Scientist: What are the two sequences?

Colleague: The target is 2-amino-4-hydroxy-6-hydroxymethyldihydropteridine pyrophosphokinase from Prevotellaceae: MHKIILSVGTNFNCEQNAKLVKEKLTEEINEIRFSENLLTEPIGEIKSNGKFLNFLVYGSTEKGVEQLVSILKQIETQCGNTKFLRDEGKIAMDIDLLKYDNQRFHESDWTRDYIVKLMKHFDK

The starting design is a 79-residue minibinder: MSEAELDRLKEEMEDLVIEMYKAGEITREQAIMYMRAIGFLFIRQPGEIFERAKESMSASEEPNHKKLLRLLKAAEAAL

Co-folded model of the target and the binder:
């Protein structure tokens, strides 16, 4: 079993997609836990579509990194992501693998305010 | 078909949907439906939205609709 941390974000159909993604992730991740939900200001090119709903996910998996990332991309599609909506700045679901055992991913994200705030929950 | 060839096919279909929308050949709602159908097909979970998209494409004699349907069927056969 490998310990993992995911970040989740959506600015489109947020309540529906937050519920759906939690159901889908629970099917795939052992001992799953969710942080509180946080409303955040969009970063970069997405600002015209309003605030993001963000949270972190903690748990464990038997899957390797590559297989896990593939499953996360499938869940993004199931939540309604499309290139068409993304080109409009509408993100139905973004799921990023931030940590896998002692390996970090998306290193630039780790210094973002909402990540730092929510990570304090898991460090405890 | 290799994973790289499938990725190129998916991109070709997505680009065609965008082109059709920008040309005024489909509505915004159709573009979203077609994009979702492509996405669900490529995760091997086509379902109802895929069948609805096929019906919508089949109802048109326009060349780009026929091309999109042809690509979609080729992808379905390969997956």
């Amino acid at each position: 079993m490998h310990k993992i941390i995911l970040s989740v974000g959506t600015n489109f159909n947020c309540e529906q997609n937050a519920k759906l993604v939690k159901e889908k992730l629970t099917e795939e991740i052992n001992e799953i836990r969710f942080s509180e939900n946080l409303l955040t200001e969009p970063i970069g090119e997405i600002k015209s579509n309003g605030k993001f709903l963000n949270f972190l996910v903690y748990g464990s998996t038997e899957k390797g990194v590559e297989q896990l990332v593939s499953i996360l991309k499938q869940i993004e599609t199931q939540c309604g992501n499309t290139k068409f909506l993304r080109d409009e700045g509408k993100i139905a679901m973004d799921i990023d693998l931030l940590k896998y055992d002692n390996q970090r991913f998306h290193e630039s994200d780790w210094t973002r305010d909402y990540i730092v705030k929510l990570m304090k929950h898991f460090d405890k | 078909m290799s994973e790289a060839e499938l990725d190129r096919l998916k991109e070709e279909m997505e680009d065609l949907v965008i082109e059709m929308y920008k040309a005024g050949e489909i509505t915004r709602e159709q573009a979203i439906m077609y994009m979702r159908a492509i996405g669900f097909l490529f995760i091997r979970q086509p379902g109802e939205i895929f069948e609805r998209a096929k019906e919508s494409m089949s109802a048109s004699e326009e060349p780009n609709h026929k091309k999109l349907l042809r690509l979609l069927k080729a992808a379905e056969a390969a997956l």

Scientist: Where do they meet?

Colleague: Mainly at the target's Lys83 and Phe84. Glu14, Asp15 and Ile18 of the binder's first helix meet Lys83, while its Tyr21 joins several second-helix residues around Phe84. Farther along, the binder reaches the target's Gln74, Thr77 and Gln78. All these structures and binding effects come from computation, not experiment.

Scientist: What does Arg28Ser do in the binder's second helix?

Colleague: It is predicted to impair binding. Arg28 lies against the target's Phe84 and forms a salt bridge with Glu88, though it is also near the positive Lys90. Serine cannot be placed reliably, but is probably too short to cover that surface.

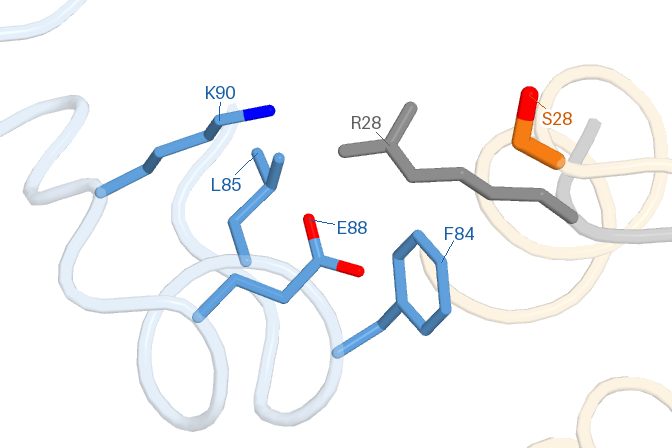
Arg28Ser, with the old side chain gray, the new one orange, and the target's Phe84, Leu85, Glu88 and Lys90 blue. Only one of the repeated predictions is pictured each time, with dashes for its possible hydrogen bonds; some don't hold up in repeat predictions, and the text doesn't count them.

Scientist: And Arg28Asn?

Colleague: That is a large predicted loss. Asparagine also lacks arginine's reach and charge, which may cost the same contacts. Its position is uncertain, and nothing explains why it fares worse than serine.

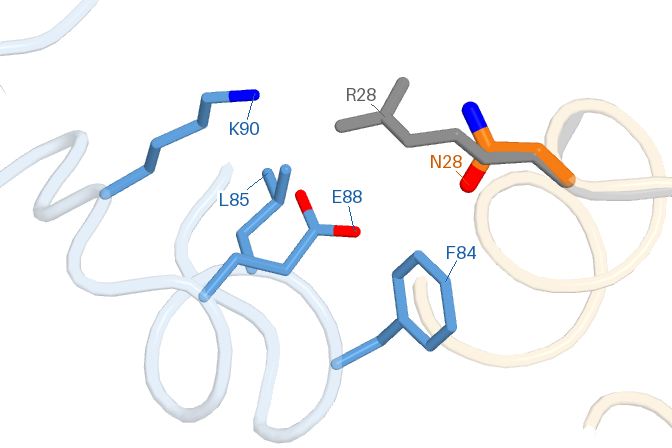
Arg28Asn overlaid on the earlier pose, beside the target's Phe84, Leu85, Glu88 and Lys90.

Scientist: What about Gln45Asn, in the loop after the second helix?

Colleague: It is predicted to destabilize the complex. Gln45 makes a hydrogen bond to the target's Gln78. Asparagine keeps the amide but is one carbon shorter, so it may fail to reach, although the variant's geometry is unresolved.

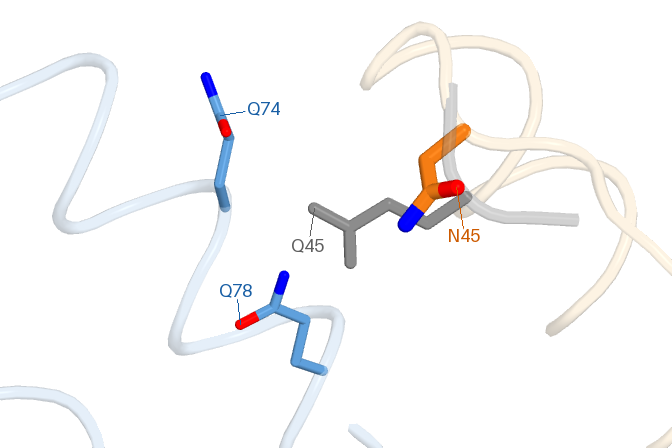
Gln45Asn with the target's Gln74 and Gln78.

Scientist: How does Arg28Ile/Gly39Asn fare?

Colleague: The pair is predicted to impair binding severely. Isoleucine cannot keep the salt bridge to the target's Glu88, and asparagine adds bulk where the second helix grazes the target's Thr77. Neither has a dependable placement, and either could be responsible.

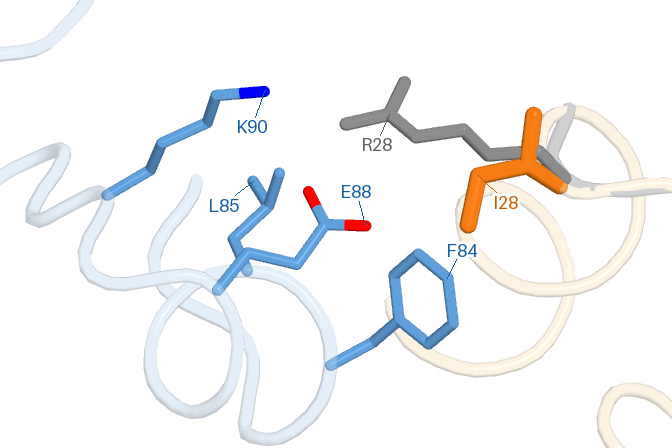
Arg28Ile superimposed on the earlier pose, near the target's Phe84, Leu85, Glu88 and Lys90.

Scientist: And Met35Leu, in the same helix?

Colleague: A large predicted loss. Met35 rests against the target's Thr82, Lys83 and Phe84. Leucine is similarly hydrophobic, but branched and less flexible, so it may fit this space poorly. There is no clear structure to confirm that.

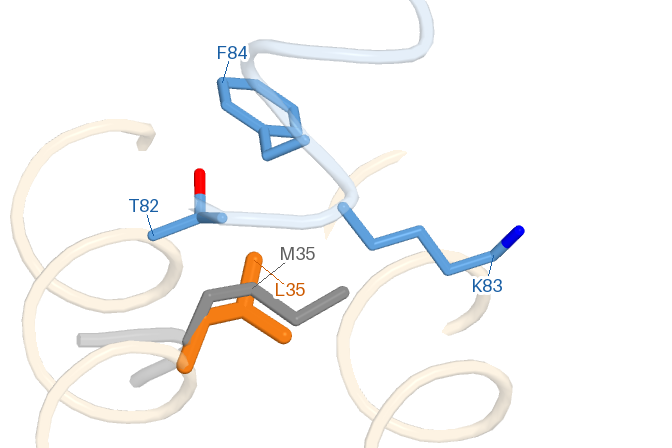
Met35Leu with the target's Thr82, Lys83 and Phe84.

Scientist: What happens with Arg28Glu/Phe40Tyr?

Colleague: Together they are predicted to destabilize the complex. Glu28 still touches the target's Phe84, but faces Glu88 with a like charge in place of a salt bridge. Later in the helix, Phe40 only brushes the target's Thr77 and Gln78, whereas tyrosine leans on Gln78 and hydrogen-bonds to its backbone. Repulsion may outweigh that new bond, but the two effects are not separated.

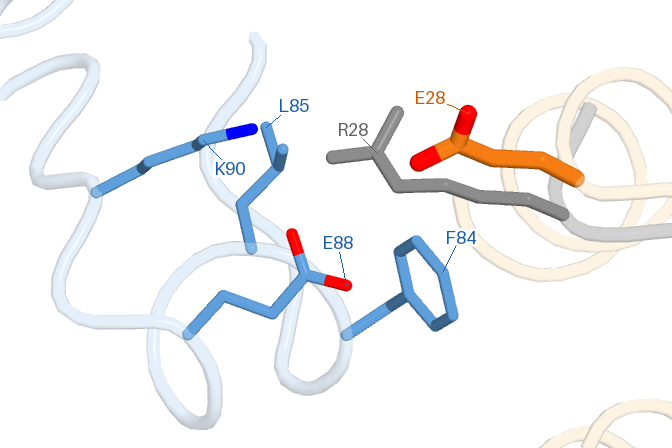
Arg28Glu beside the target's Phe84, Leu85, Glu88 and Lys90.

Scientist: What about Glu14Lys, in the first helix?

Colleague: It is predicted to impair binding sharply. Glu14 sits against the target's Lys83. The new lysine has no well-defined position, but bringing positive charges together is a plausible cause.

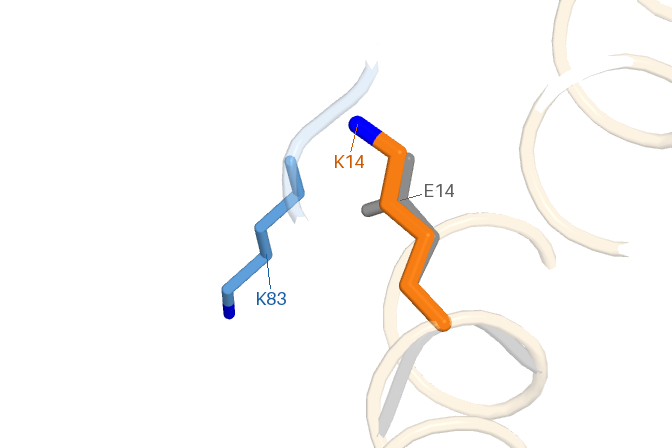
Glu14Lys laid onto the earlier pose, with the target's Lys83.

Scientist: And Arg36Glu, in the second?

Colleague: That is predicted to destabilize the complex greatly. Arg36 only skims the target's Thr82, and the glutamate cannot be located with confidence, so the contacts leave this result unexplained.

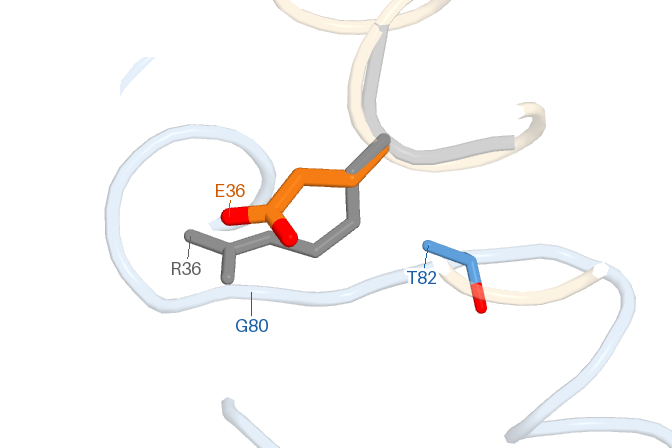
Arg36Glu overlaid on the earlier pose, near the target's Gly80 and Thr82.

Scientist: What does Ile32Glu do?

Colleague: It is predicted to improve binding, and replaces the starting design as the running best. Both side chains reach from the second helix to the target's Phe84, so the contacts offer no clear reason. Glutamate might suit a neighborhood containing the target's Lys83 and Lys90, but it shows no salt bridge to either.

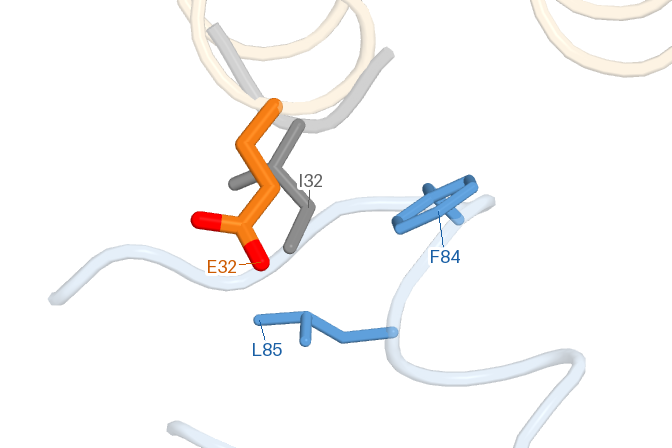
Ile32Glu with the target's Phe84 and Leu85.

Scientist: With Glu32 carried forward, how does Glu14Trp/Arg36Asn compare?

Colleague: It brings a large predicted loss. A bulky ring replaces the acid beside the target's Lys83, and asparagine replaces the arginine that grazes Thr82. Neither is reliably placed. Losing the acid may matter, as with Glu14Lys, but either substitution could contribute.

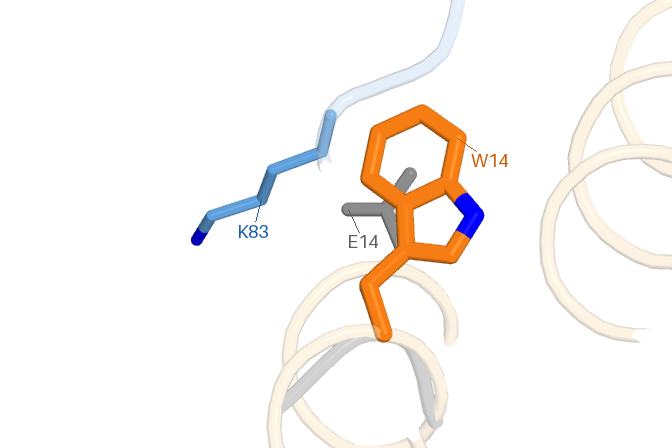
Glu14Trp superimposed on the earlier pose, beside the target's Lys83.

Scientist: And Glu14Arg/Ala31Gly?

Colleague: This variant is predicted to destabilize the complex severely. Arginine would put positive charge by the target's Lys83. Glycine removes the methyl group touching the target's Phe84 and may loosen the second helix. With the structure uncertain, both remain possible causes.

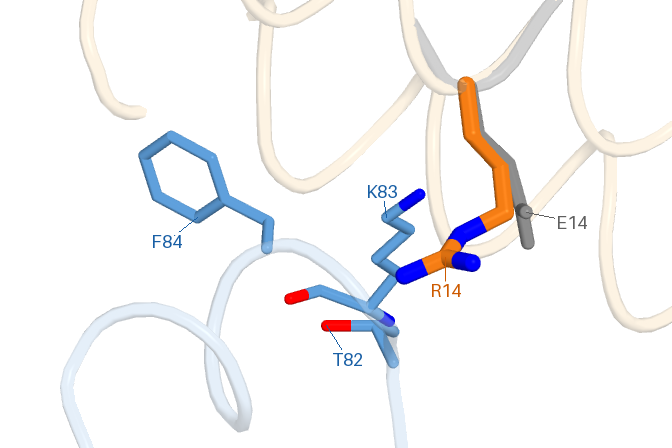
Glu14Arg laid onto the earlier pose, with the target's Thr82, Lys83 and Phe84.

Scientist: What about Ile43Ser, toward the end of the second helix?

Colleague: It is predicted to impair binding greatly. Ile43 nestles against the target's Gln74 and Thr77. Those residues are polar, but their carbon atoms still offer a packing surface. Serine, whose position is unclear, is probably too small and polar to use it.

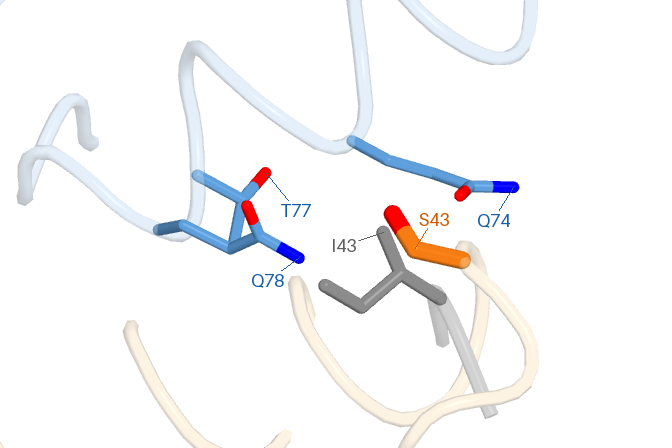
Ile43Ser near the target's Gln74, Thr77 and Gln78.

Scientist: How does Arg28Phe fare?

Colleague: It is a predicted gain, and joins Glu32 in the running best. Phenylalanine gives up the salt bridge to the target's Glu88, but keeps contact with Phe84 and adds packing against Leu85 and Lys90. The like-charge pairing with Lys90 disappears, and the binder's Met35 regains contact with the target's Lys83. A broad ring apparently covers this patch in a way the smaller replacements cannot, making the salt bridge dispensable.

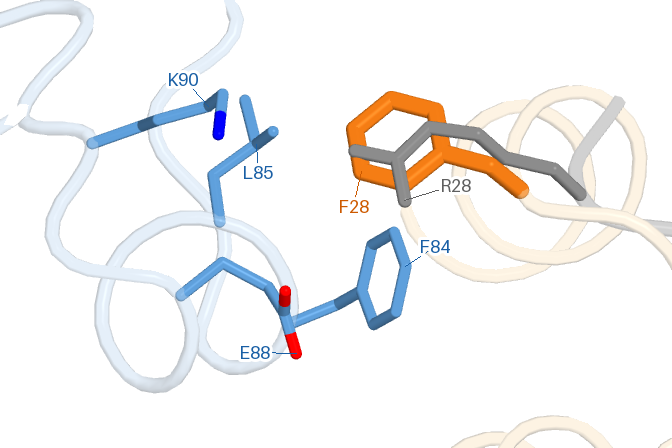
Arg28Phe with the target's Phe84, Leu85, Glu88 and Lys90.

Scientist: And Arg36Phe?

Colleague: A large predicted loss. In the running best, Arg36 makes only glancing contact with the target's Cys79, Gly80 and Thr82, and the ring has no trustworthy placement. Every variant lacking this arginine fares much worse, suggesting its charge or flexible length matters, though the contacts do not show how.

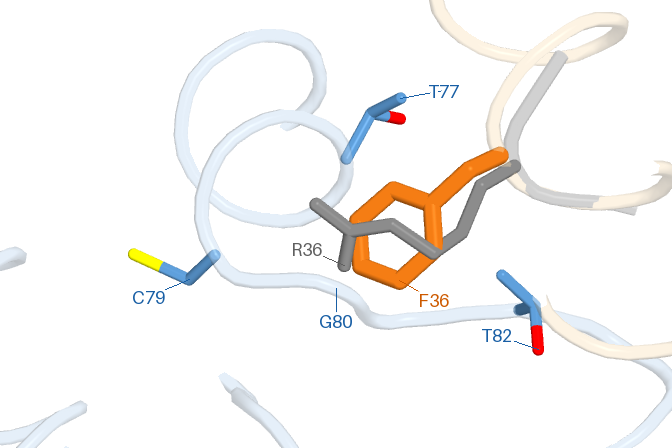
Arg36Phe beside the target's Thr77, Cys79, Gly80 and Thr82.

Scientist: What does Glu11Asp/Met35Gly do?

Colleague: It is predicted to stabilize the complex greatly, and both substitutions enter the running best. Position 11, in the first helix, has no consistent target contact before or after. Gly35 gives up methionine's packing against the target's Thr82, Lys83 and Phe84, merely brushing Thr82. Meanwhile, the binder's Ile18 gains contacts with the target's Phe84 and Asp87, and its Tyr21 with the target's Glu88. Removing bulk, which leucine does not do, may let the first helix settle closer. Neither substitution appears alone, however, so the credit belongs to the pair.

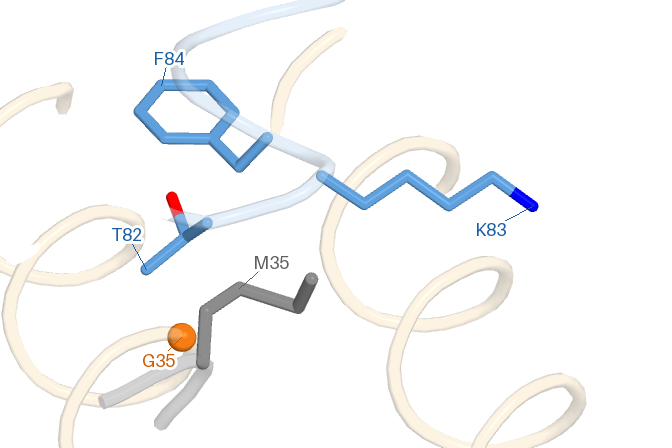
Met35Gly with the target's Thr82, Lys83 and Phe84.

Scientist: What about Phe40Leu?

Colleague: Predicted binding is essentially unchanged, so the running best keeps Phe40. That ring now rests on the target's Thr77 and Gln78, while leucine hardly reaches them, suggesting this packing contributes little.

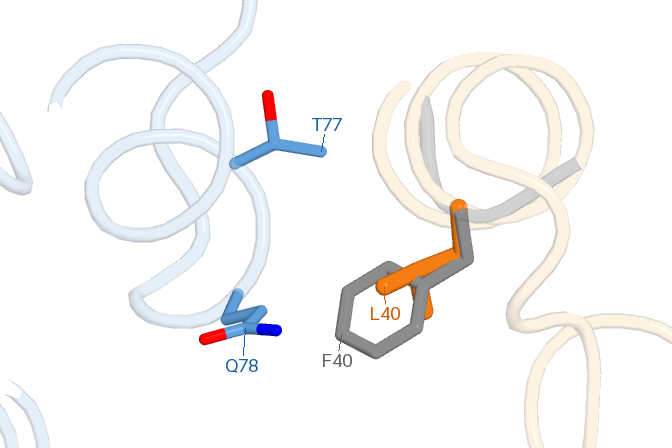
Phe40Leu near the target's Thr77 and Gln78.

Scientist: Which design is best overall?

Colleague: The one carrying Glu11Asp/Arg28Phe/Ile32Glu/Met35Gly, a large predicted gain over the start, with a confidently modelled interface: MSEAELDRLKDEMEDLVIEMYKAGEITFEQAEMYGRAIGFLFIRQPGEIFERAKESMSASEEPNHKKLLRLLKAAEAAL

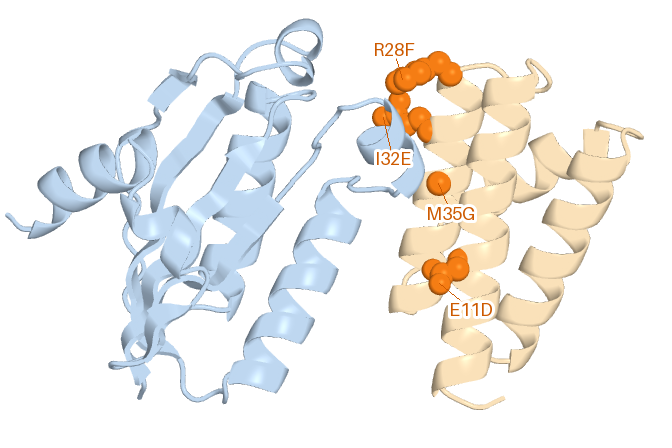
The final complex, with the target pale blue, the binder pale orange, and side chains that differ from the start as orange spheres.

Scientist: So what does this target want from a binder?

Colleague: The predictions favor surrounding the target's Phe84 with nonpolar surface, supplied by the binder's Ile18, Tyr21, Phe28 and Ala31. The aromatic ring at 28 also covers the target's Phe12, Leu85 and Lys90. Glutamate is preferred to isoleucine at 32, where it ends up against the target's Phe12. Charges are complementary: the binder's Glu14 and Asp15 meet the target's Lys83, and its Lys22 forms a salt bridge with the target's Asp87.

They also favor keeping the binder's Arg36 by the target's Gly80, hydrophobic Ile43 against Gln74 and Thr77, and the long amide of Gln45 for Gln78. Glycine at 35 is favored together with aspartate at 11, while 40 accepts phenylalanine or leucine. In the binder, they argue against positive charge at 14, short polar residues at 28 or 43, leucine at 35, glutamate or phenylalanine at 36, and a shorter amide at 45.